A two-helix minibinder against a winged helix-turn-helix regulator

The surface that the binder covers has two parts: a helical face with the short loop leading into it, and a lysine-rich loop with an adjoining strand. It belongs to a winged helix-turn-helix transcriptional regulator from Bacteroidota, and the binder is a 70-residue protein with two helices. All structures and outcomes described here are computed, and none has been tested by experiment.

Target sequence: MSEKRSECPISQCLEIWGDKWSLLIIRDLSLNKMCTYGDFLKSEEKIATNILASRLKKLSENGIIEKLPNPQNKLKSFYRLTEKGTDLQPILTKMLLWADKYLEHNKKELVKKIRSMGN

Starting binder sequence: NKIKSTEEQKKKLREMSDKLAEIREATIEIIIEYDELFPGSEDPEVDQAFTKALKAMEKLDDILEELENN

The two are predicted to dock like this:
Amino acid sequence: MSEKRSECPISQCLEIWGDKWSLLIIRDLSLNKMCTYGDFLKSEEKIATNILASRLKKLSENGIIEKLPNPQNKLKSFYRLTEKGTDLQPILTKMLLWADKYLEHNKKELVKKIRSMGN
Amino acid sequence: NKIKSTEEQKKKLREMSDKLAEIREATIEIIIEYDELFPGSEDPEVDQAFTKALKAMEKLDDILEELENN
């Protein structure tokens, strides 16, 4: 049983998945359905491998993601979102819609792709 | 392919690949322990060393798979 910083449910959510790297991992799994450890390392944000390992462990322990065996390569296990993890996708969509409205960007194709993640 | 693998050799190669998978998991445990000691560190020299270690295991496993398939 871990200590809570506060009883606020939003605060409790943030302790689980509310950091930059956790949210980007969830983004990548929403876009690609499954990722290997190496796939996460290739992201443009260039997550350090120790941070990646720590975040994958935390998300897995909290039931947000799961590790699956890869029958083609035992060294390259897959990660995917659980049902609990996929319930976070609308939050990412709202983040993207906010960014599309208020931030200057040239990622219209990414916006279209993320809006279709409910497929 | 200069090496022609027997069924006995193929079994041993698969066992070696299993050992590599175990070593990779242990390495990731060390990487997690490193982050517990130095939370959120982005030291590029350390990151590069861990990344190279993981890639080397994958490359070695690719070689074992190639030997298994002749």

Each candidate makes one or two substitutions in the baseline, the best binder so far. Substituted residues always belong to the binder, and the residues they touch belong to the target. Substitutions are kept only when a candidate becomes the baseline.

The first candidate changes aspartate 47 to glutamate and aspartate 62 to glutamate, both in the second helix. Asp47 packs against the target's Ala48 and hydrogen bonds to the Thr49 backbone, while Asp62 only grazes Asn73. The candidate comes out far behind in the prediction, with no reliable binding arrangement. A longer side chain may spoil the backbone bond, although the two substitutions cannot be separated.

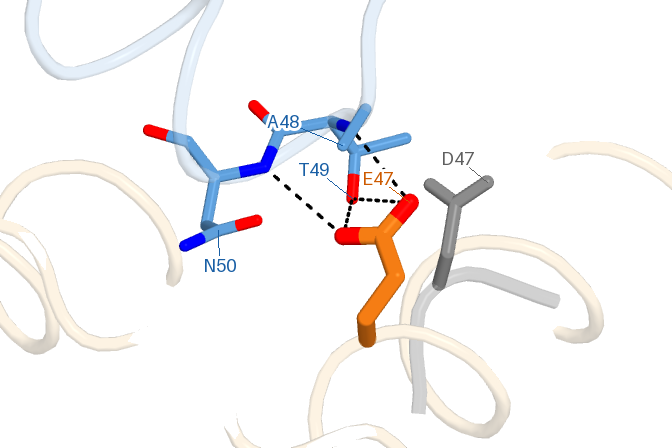
Aspartate 47 to glutamate near Ala48, Thr49 and Asn50, with the old side chain gray, the new one orange and target residues blue. Here and below, any dashes link polar atoms that lie close in one sampled model; the discussion ignores those that don't recur across predictions.

The next candidate changes arginine 24 to tryptophan in the first helix and methionine 57 to leucine in the second. Arg24 lies against the target's Leu75 and bonds to its backbone; Met57 brushes the same leucine. This is a better predicted binder and becomes the baseline. Trp24 packs on both Tyr37 and Leu75, without the hydrogen bond, while Leu57 stays marginal and the binder's Ala21 loses Leu75. The ring plausibly covers this nonpolar patch well, but its contribution is not isolated.

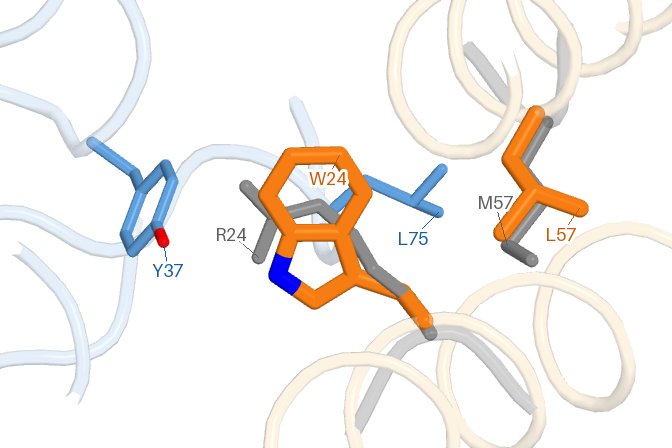
Arginine 24 to tryptophan and methionine 57 to leucine, with target Tyr37 and Leu75.

Aspartate 18 to glutamate and isoleucine 31 to alanine follow, in the first helix. Asp18 forms a salt bridge with the target's Lys74, and Ile31 rests on Asn50. The prediction is essentially unchanged. Glu18 preserves the bridge, Ala31 makes only faint contacts, and the binder's Thr51 gains a hydrogen bond to Thr49, which may offset the lost packing.

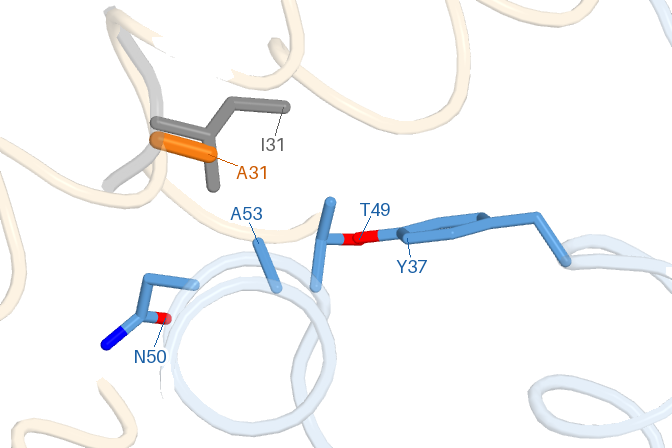
Isoleucine 31 to alanine, with target Tyr37, Thr49, Asn50 and Ala53.

Threonine 51 to serine alters a second-helix residue that scarcely reaches the target's Thr49. The candidate is level with the baseline by the score. Serine is equally remote, so the missing methyl group probably contributed little.

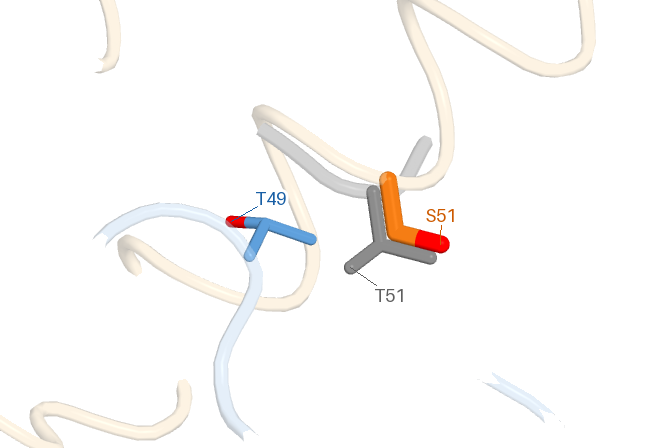
Threonine 51 to serine, beside target Thr49.

Isoleucine 28 to valine is paired with glutamate 58 to phenylalanine. Ile28, in the first helix, packs on the target's Tyr37, and Glu58, in the second, on Lys76. The pair is computed to be strongly unfavorable. Val28 loses Tyr37, whereas Phe58 touches Leu75 and Lys76 and the binder's Asp61 gains a bond to Asn73. Either the lost nonpolar contact or the removal of an acid beside a lysine could be responsible.

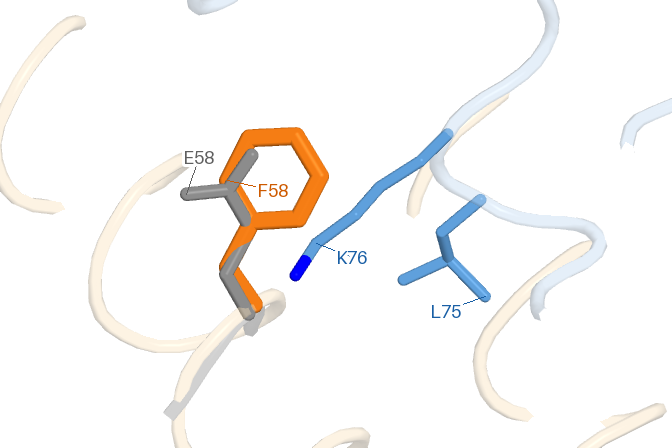
Glutamate 58 to phenylalanine, with target Leu75 and Lys76.

Tyrosine 34 to glutamate replaces a first-helix ring lying against the target's Asn50. The result is a poorer predicted binder. Glu34 hardly meets Asn50, and although the binder's Ile31 picks up Thr49, this apparently cannot replace the ring's broad surface.

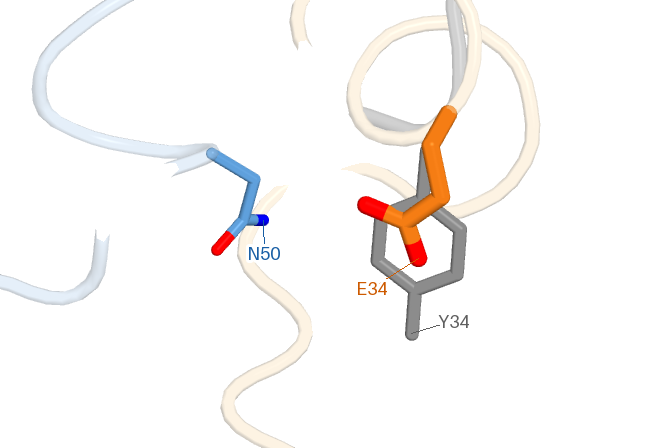
Tyrosine 34 to glutamate, beside target Asn50.

Alanine 21 to methionine enlarges a first-helix residue in contact with the target's Lys74. The candidate comes out about even. Met21 also reaches Leu75, and binder residues 58, 61 and 62 engage Asn73, so additional contacts do not necessarily improve the prediction.

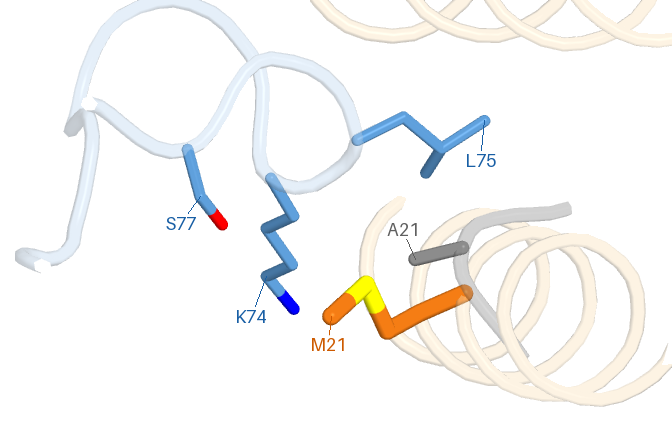
Alanine 21 to methionine, with target Lys74, Leu75 and Ser77.

Glutamate 58 to serine and aspartate 61 to leucine replace second-helix acids that pack on the target's Lys76 and Leu75, respectively. This candidate is inferior by the score. Ser58 nearly loses contact, while Leu61 packs on Asn73 and Leu75. Removing two negative charges near a lysine-rich loop may be the cost, though neither substitution can be blamed alone.

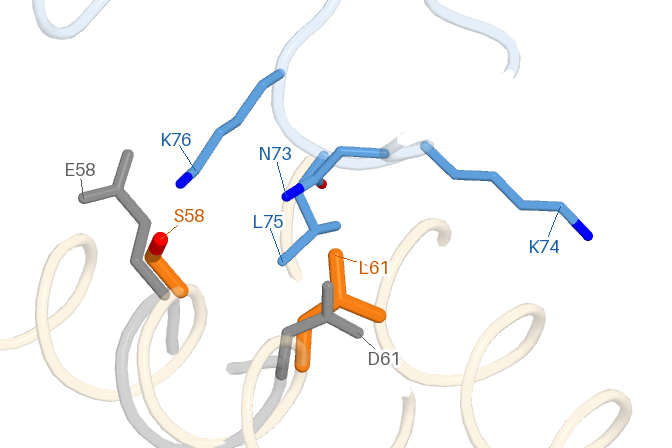
Aspartate 61 to leucine and glutamate 58 to serine, with target Asn73, Lys74, Leu75 and Lys76.

Isoleucine 32 to threonine shortens a first-helix side chain that covers the target's Ala53 and Lys57. The computed effect is neutral. Thr32 only skims both, while the binder's Trp24 bonds to the Leu75 backbone and Ile31 reaches Thr49. The packing at position 32 seems dispensable, or else is compensated.

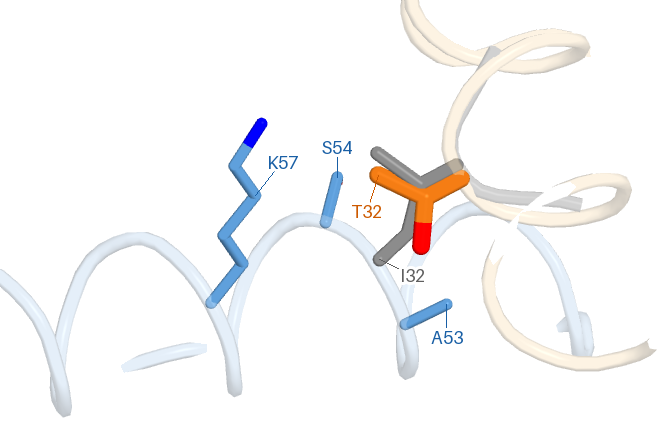
Isoleucine 32 to threonine, with target Ala53, Ser54 and Lys57.

Aspartate 61 to tryptophan concerns the acid resting on the target's Leu75. The candidate comes out ahead in the prediction and becomes the baseline. Trp61 packs along Asn73, Lys74 and Leu75 and hydrogen bonds to Asn73. The binder's Trp24 gains a bond to the Leu75 backbone but leaves Tyr37, and Glu58 leaves Lys76. A broad ring bearing a hydrogen bond donor, both absent from leucine, appears to suit this partly polar loop.

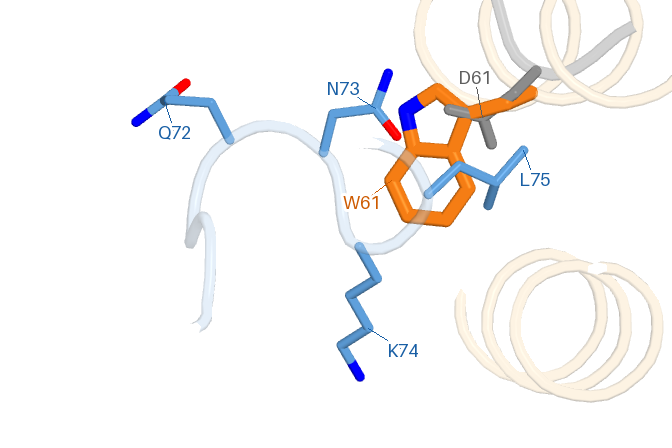
Aspartate 61 to tryptophan, with target Gln72, Asn73, Lys74 and Leu75.

Tyrosine 34 to aspartate again replaces the ring on the target's Asn50. The prediction places it far behind. Asp34 makes almost no contact, and new contacts from binder residues 31, 50 and 51 to Thr49 do not compensate. Both acids tried here lose the packing on Asn50, suggesting that it matters, although their charge may also hurt.

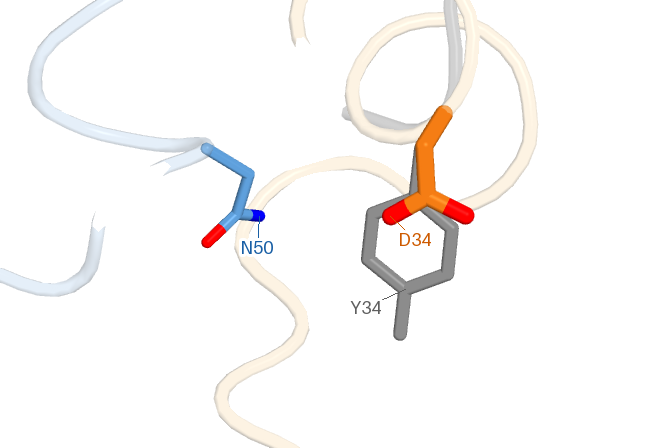
Tyrosine 34 to aspartate, beside target Asn50.

Threonine 51 to lysine lengthens the residue at the fringe of the target's Thr49. The substitution is computed to be favorable and enters the baseline. Lys51 packs on Thr49, as the binder's Ile31 and Phe50 now do, and Glu58 regains Lys76. Lysine's long aliphatic stem probably spans a gap that threonine and serine cannot.

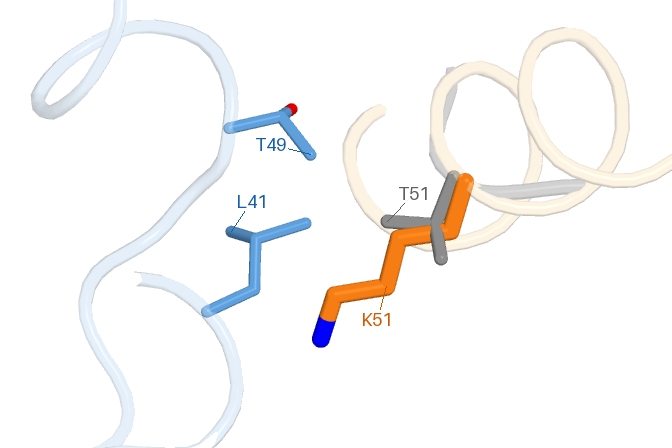
Threonine 51 to lysine, with target Leu41 and Thr49.

Glutamate 65 to aspartate, late in the second helix, shortens a residue that just brushes the target's Gln72. By the score, nothing appreciable changes. Asp65 has no persistent contact, consistent with a position at the interface's edge.

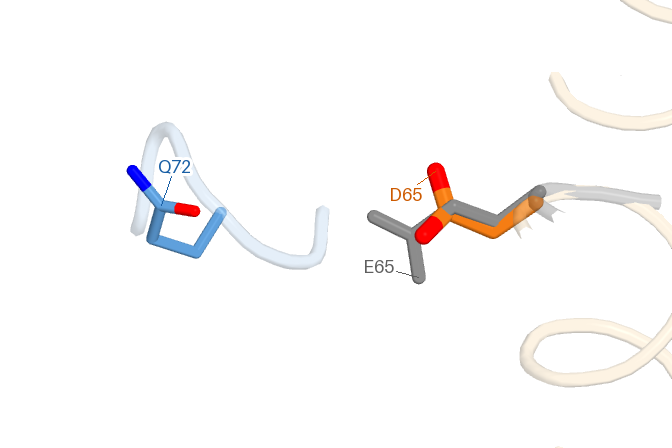
Glutamate 65 to aspartate, near target Gln72.

Isoleucine 32 to tyrosine puts a ring where the binder meets the target's Ala53 and Lys57. This is an equally good predicted binder. Tyr32 keeps both contacts and adds Ser54. With threonine also neutral, the position appears tolerant of size.

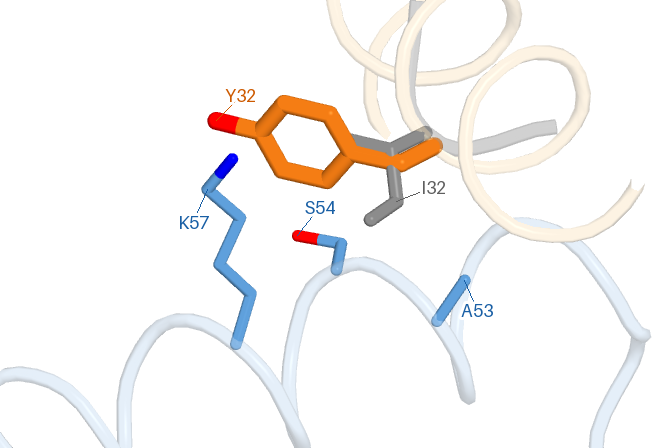
Isoleucine 32 to tyrosine, with target Ala53, Ser54 and Lys57.

Aspartate 47 to arginine accompanies tryptophan 61 to tyrosine. Asp47 touches the target's Ala48 and now makes hydrogen bonds to Thr49, including its backbone; Trp61 covers Asn73 through Leu75. The candidate is greatly inferior by the score, and the model finds no dependable placement. Both candidates altering Asp47 end this way, which suggests a need for a short hydrogen bond acceptor, but each carries a second substitution.

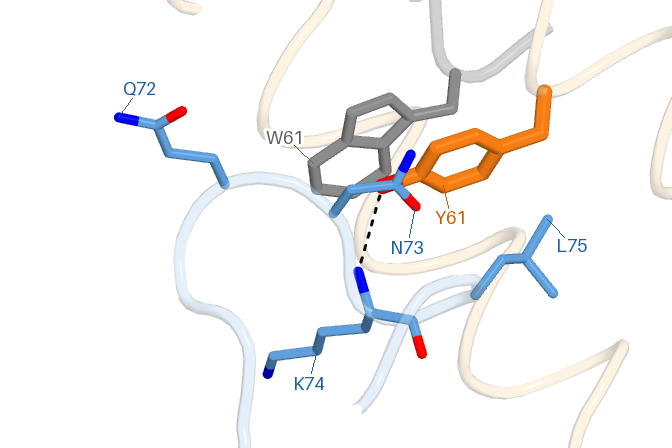
Tryptophan 61 to tyrosine, with target Gln72, Asn73, Lys74 and Leu75.

Leucine 54 to tryptophan enlarges the second-helix residue packed on the target's Tyr37. It yields a much poorer predicted binder. Trp54 contacts Leu75 and Lys76 instead, and the binder's Ile31 loses Thr49. Trp24 returns to Tyr37 and Glu58 forms a salt bridge with Lys76, yet the larger ring presumably fits too poorly for these to help.

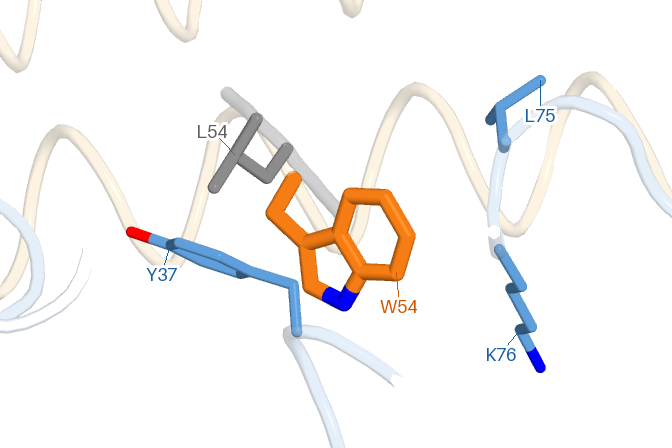
Leucine 54 to tryptophan, with target Tyr37, Leu75 and Lys76.

Aspartate 35 to glycine removes a first-helix side chain that packs against and hydrogen bonds to the target's Asn50 and Ser54. The computed effect is heavily unfavorable. Gly35 retains only a trace of contact with Asn50. The lost bonds are the likely cause, and glycine may also destabilize the helix.

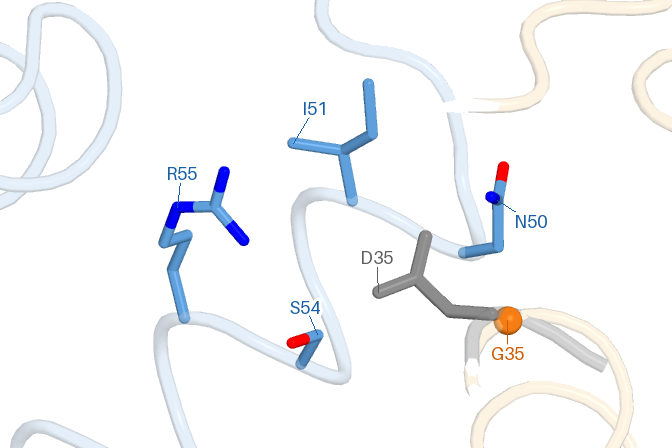
Aspartate 35 to glycine, with target Asn50, Ile51, Ser54 and Arg55.

Aspartate 18 to asparagine is combined with leucine 20 to phenylalanine in the first helix. Asp18 holds the salt bridge to the target's Lys74, and Leu20 lightly touches Leu75. The candidate falls far behind in the prediction. Asn18 makes only a hydrogen bond to Lys74, and Phe20 remains peripheral. Since glutamate was tolerated at position 18, lost charge is a plausible explanation, although the phenylalanine may contribute.

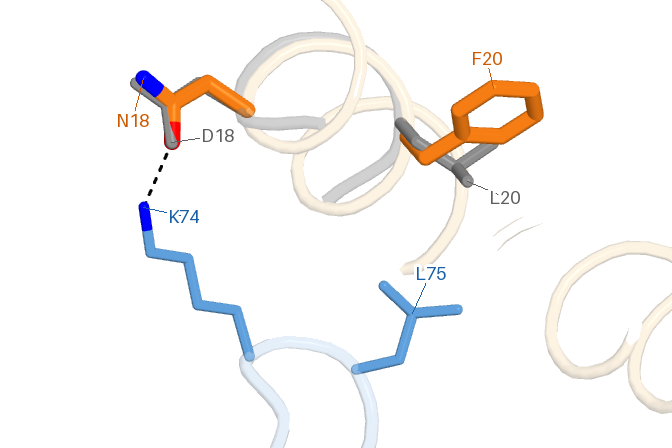
Aspartate 18 to asparagine and leucine 20 to phenylalanine, with target Lys74 and Leu75.

The best design therefore carries arginine 24 to tryptophan, threonine 51 to lysine, methionine 57 to leucine and aspartate 61 to tryptophan. It is a far better predicted binder than the starting design, with a confidently modelled interface.

Final binder sequence: NKIKSTEEQKKKLREMSDKLAEIWEATIEIIIEYDELFPGSEDPEVDQAFKKALKALEKLWDILEELENN

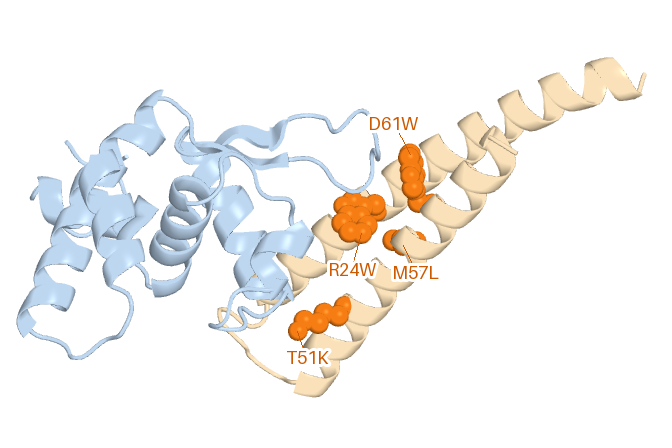
The final complex, with the target pale blue, the binder pale orange and side chains that differ from the start as orange spheres.

On the target's helical face and the loop before it, the predictions favor precise polar contacts with close packing alongside: binder Asp35 bonded to Asn50 and Ser54, Tyr34 against Asn50, a long side chain such as Lys51 on Thr49, and probably Asp47 at the Thr49 backbone. On the target's Tyr37 they favor medium aliphatic residues, Leu54 and perhaps Ile28. Along the target's Asn73 to Leu75 they favor tryptophan at binder position 61 and probably at 24, with acids at 18 and 58 facing Lys74 and Lys76, though the evidence for those acids comes from paired substitutions. Binder positions 21, 32 and 65 tolerate the replacements tried. The predictions argue against acids at 34, glycine at 35 and tryptophan at 54 and, less certainly, against lengthening residue 47 or neutralizing residue 18.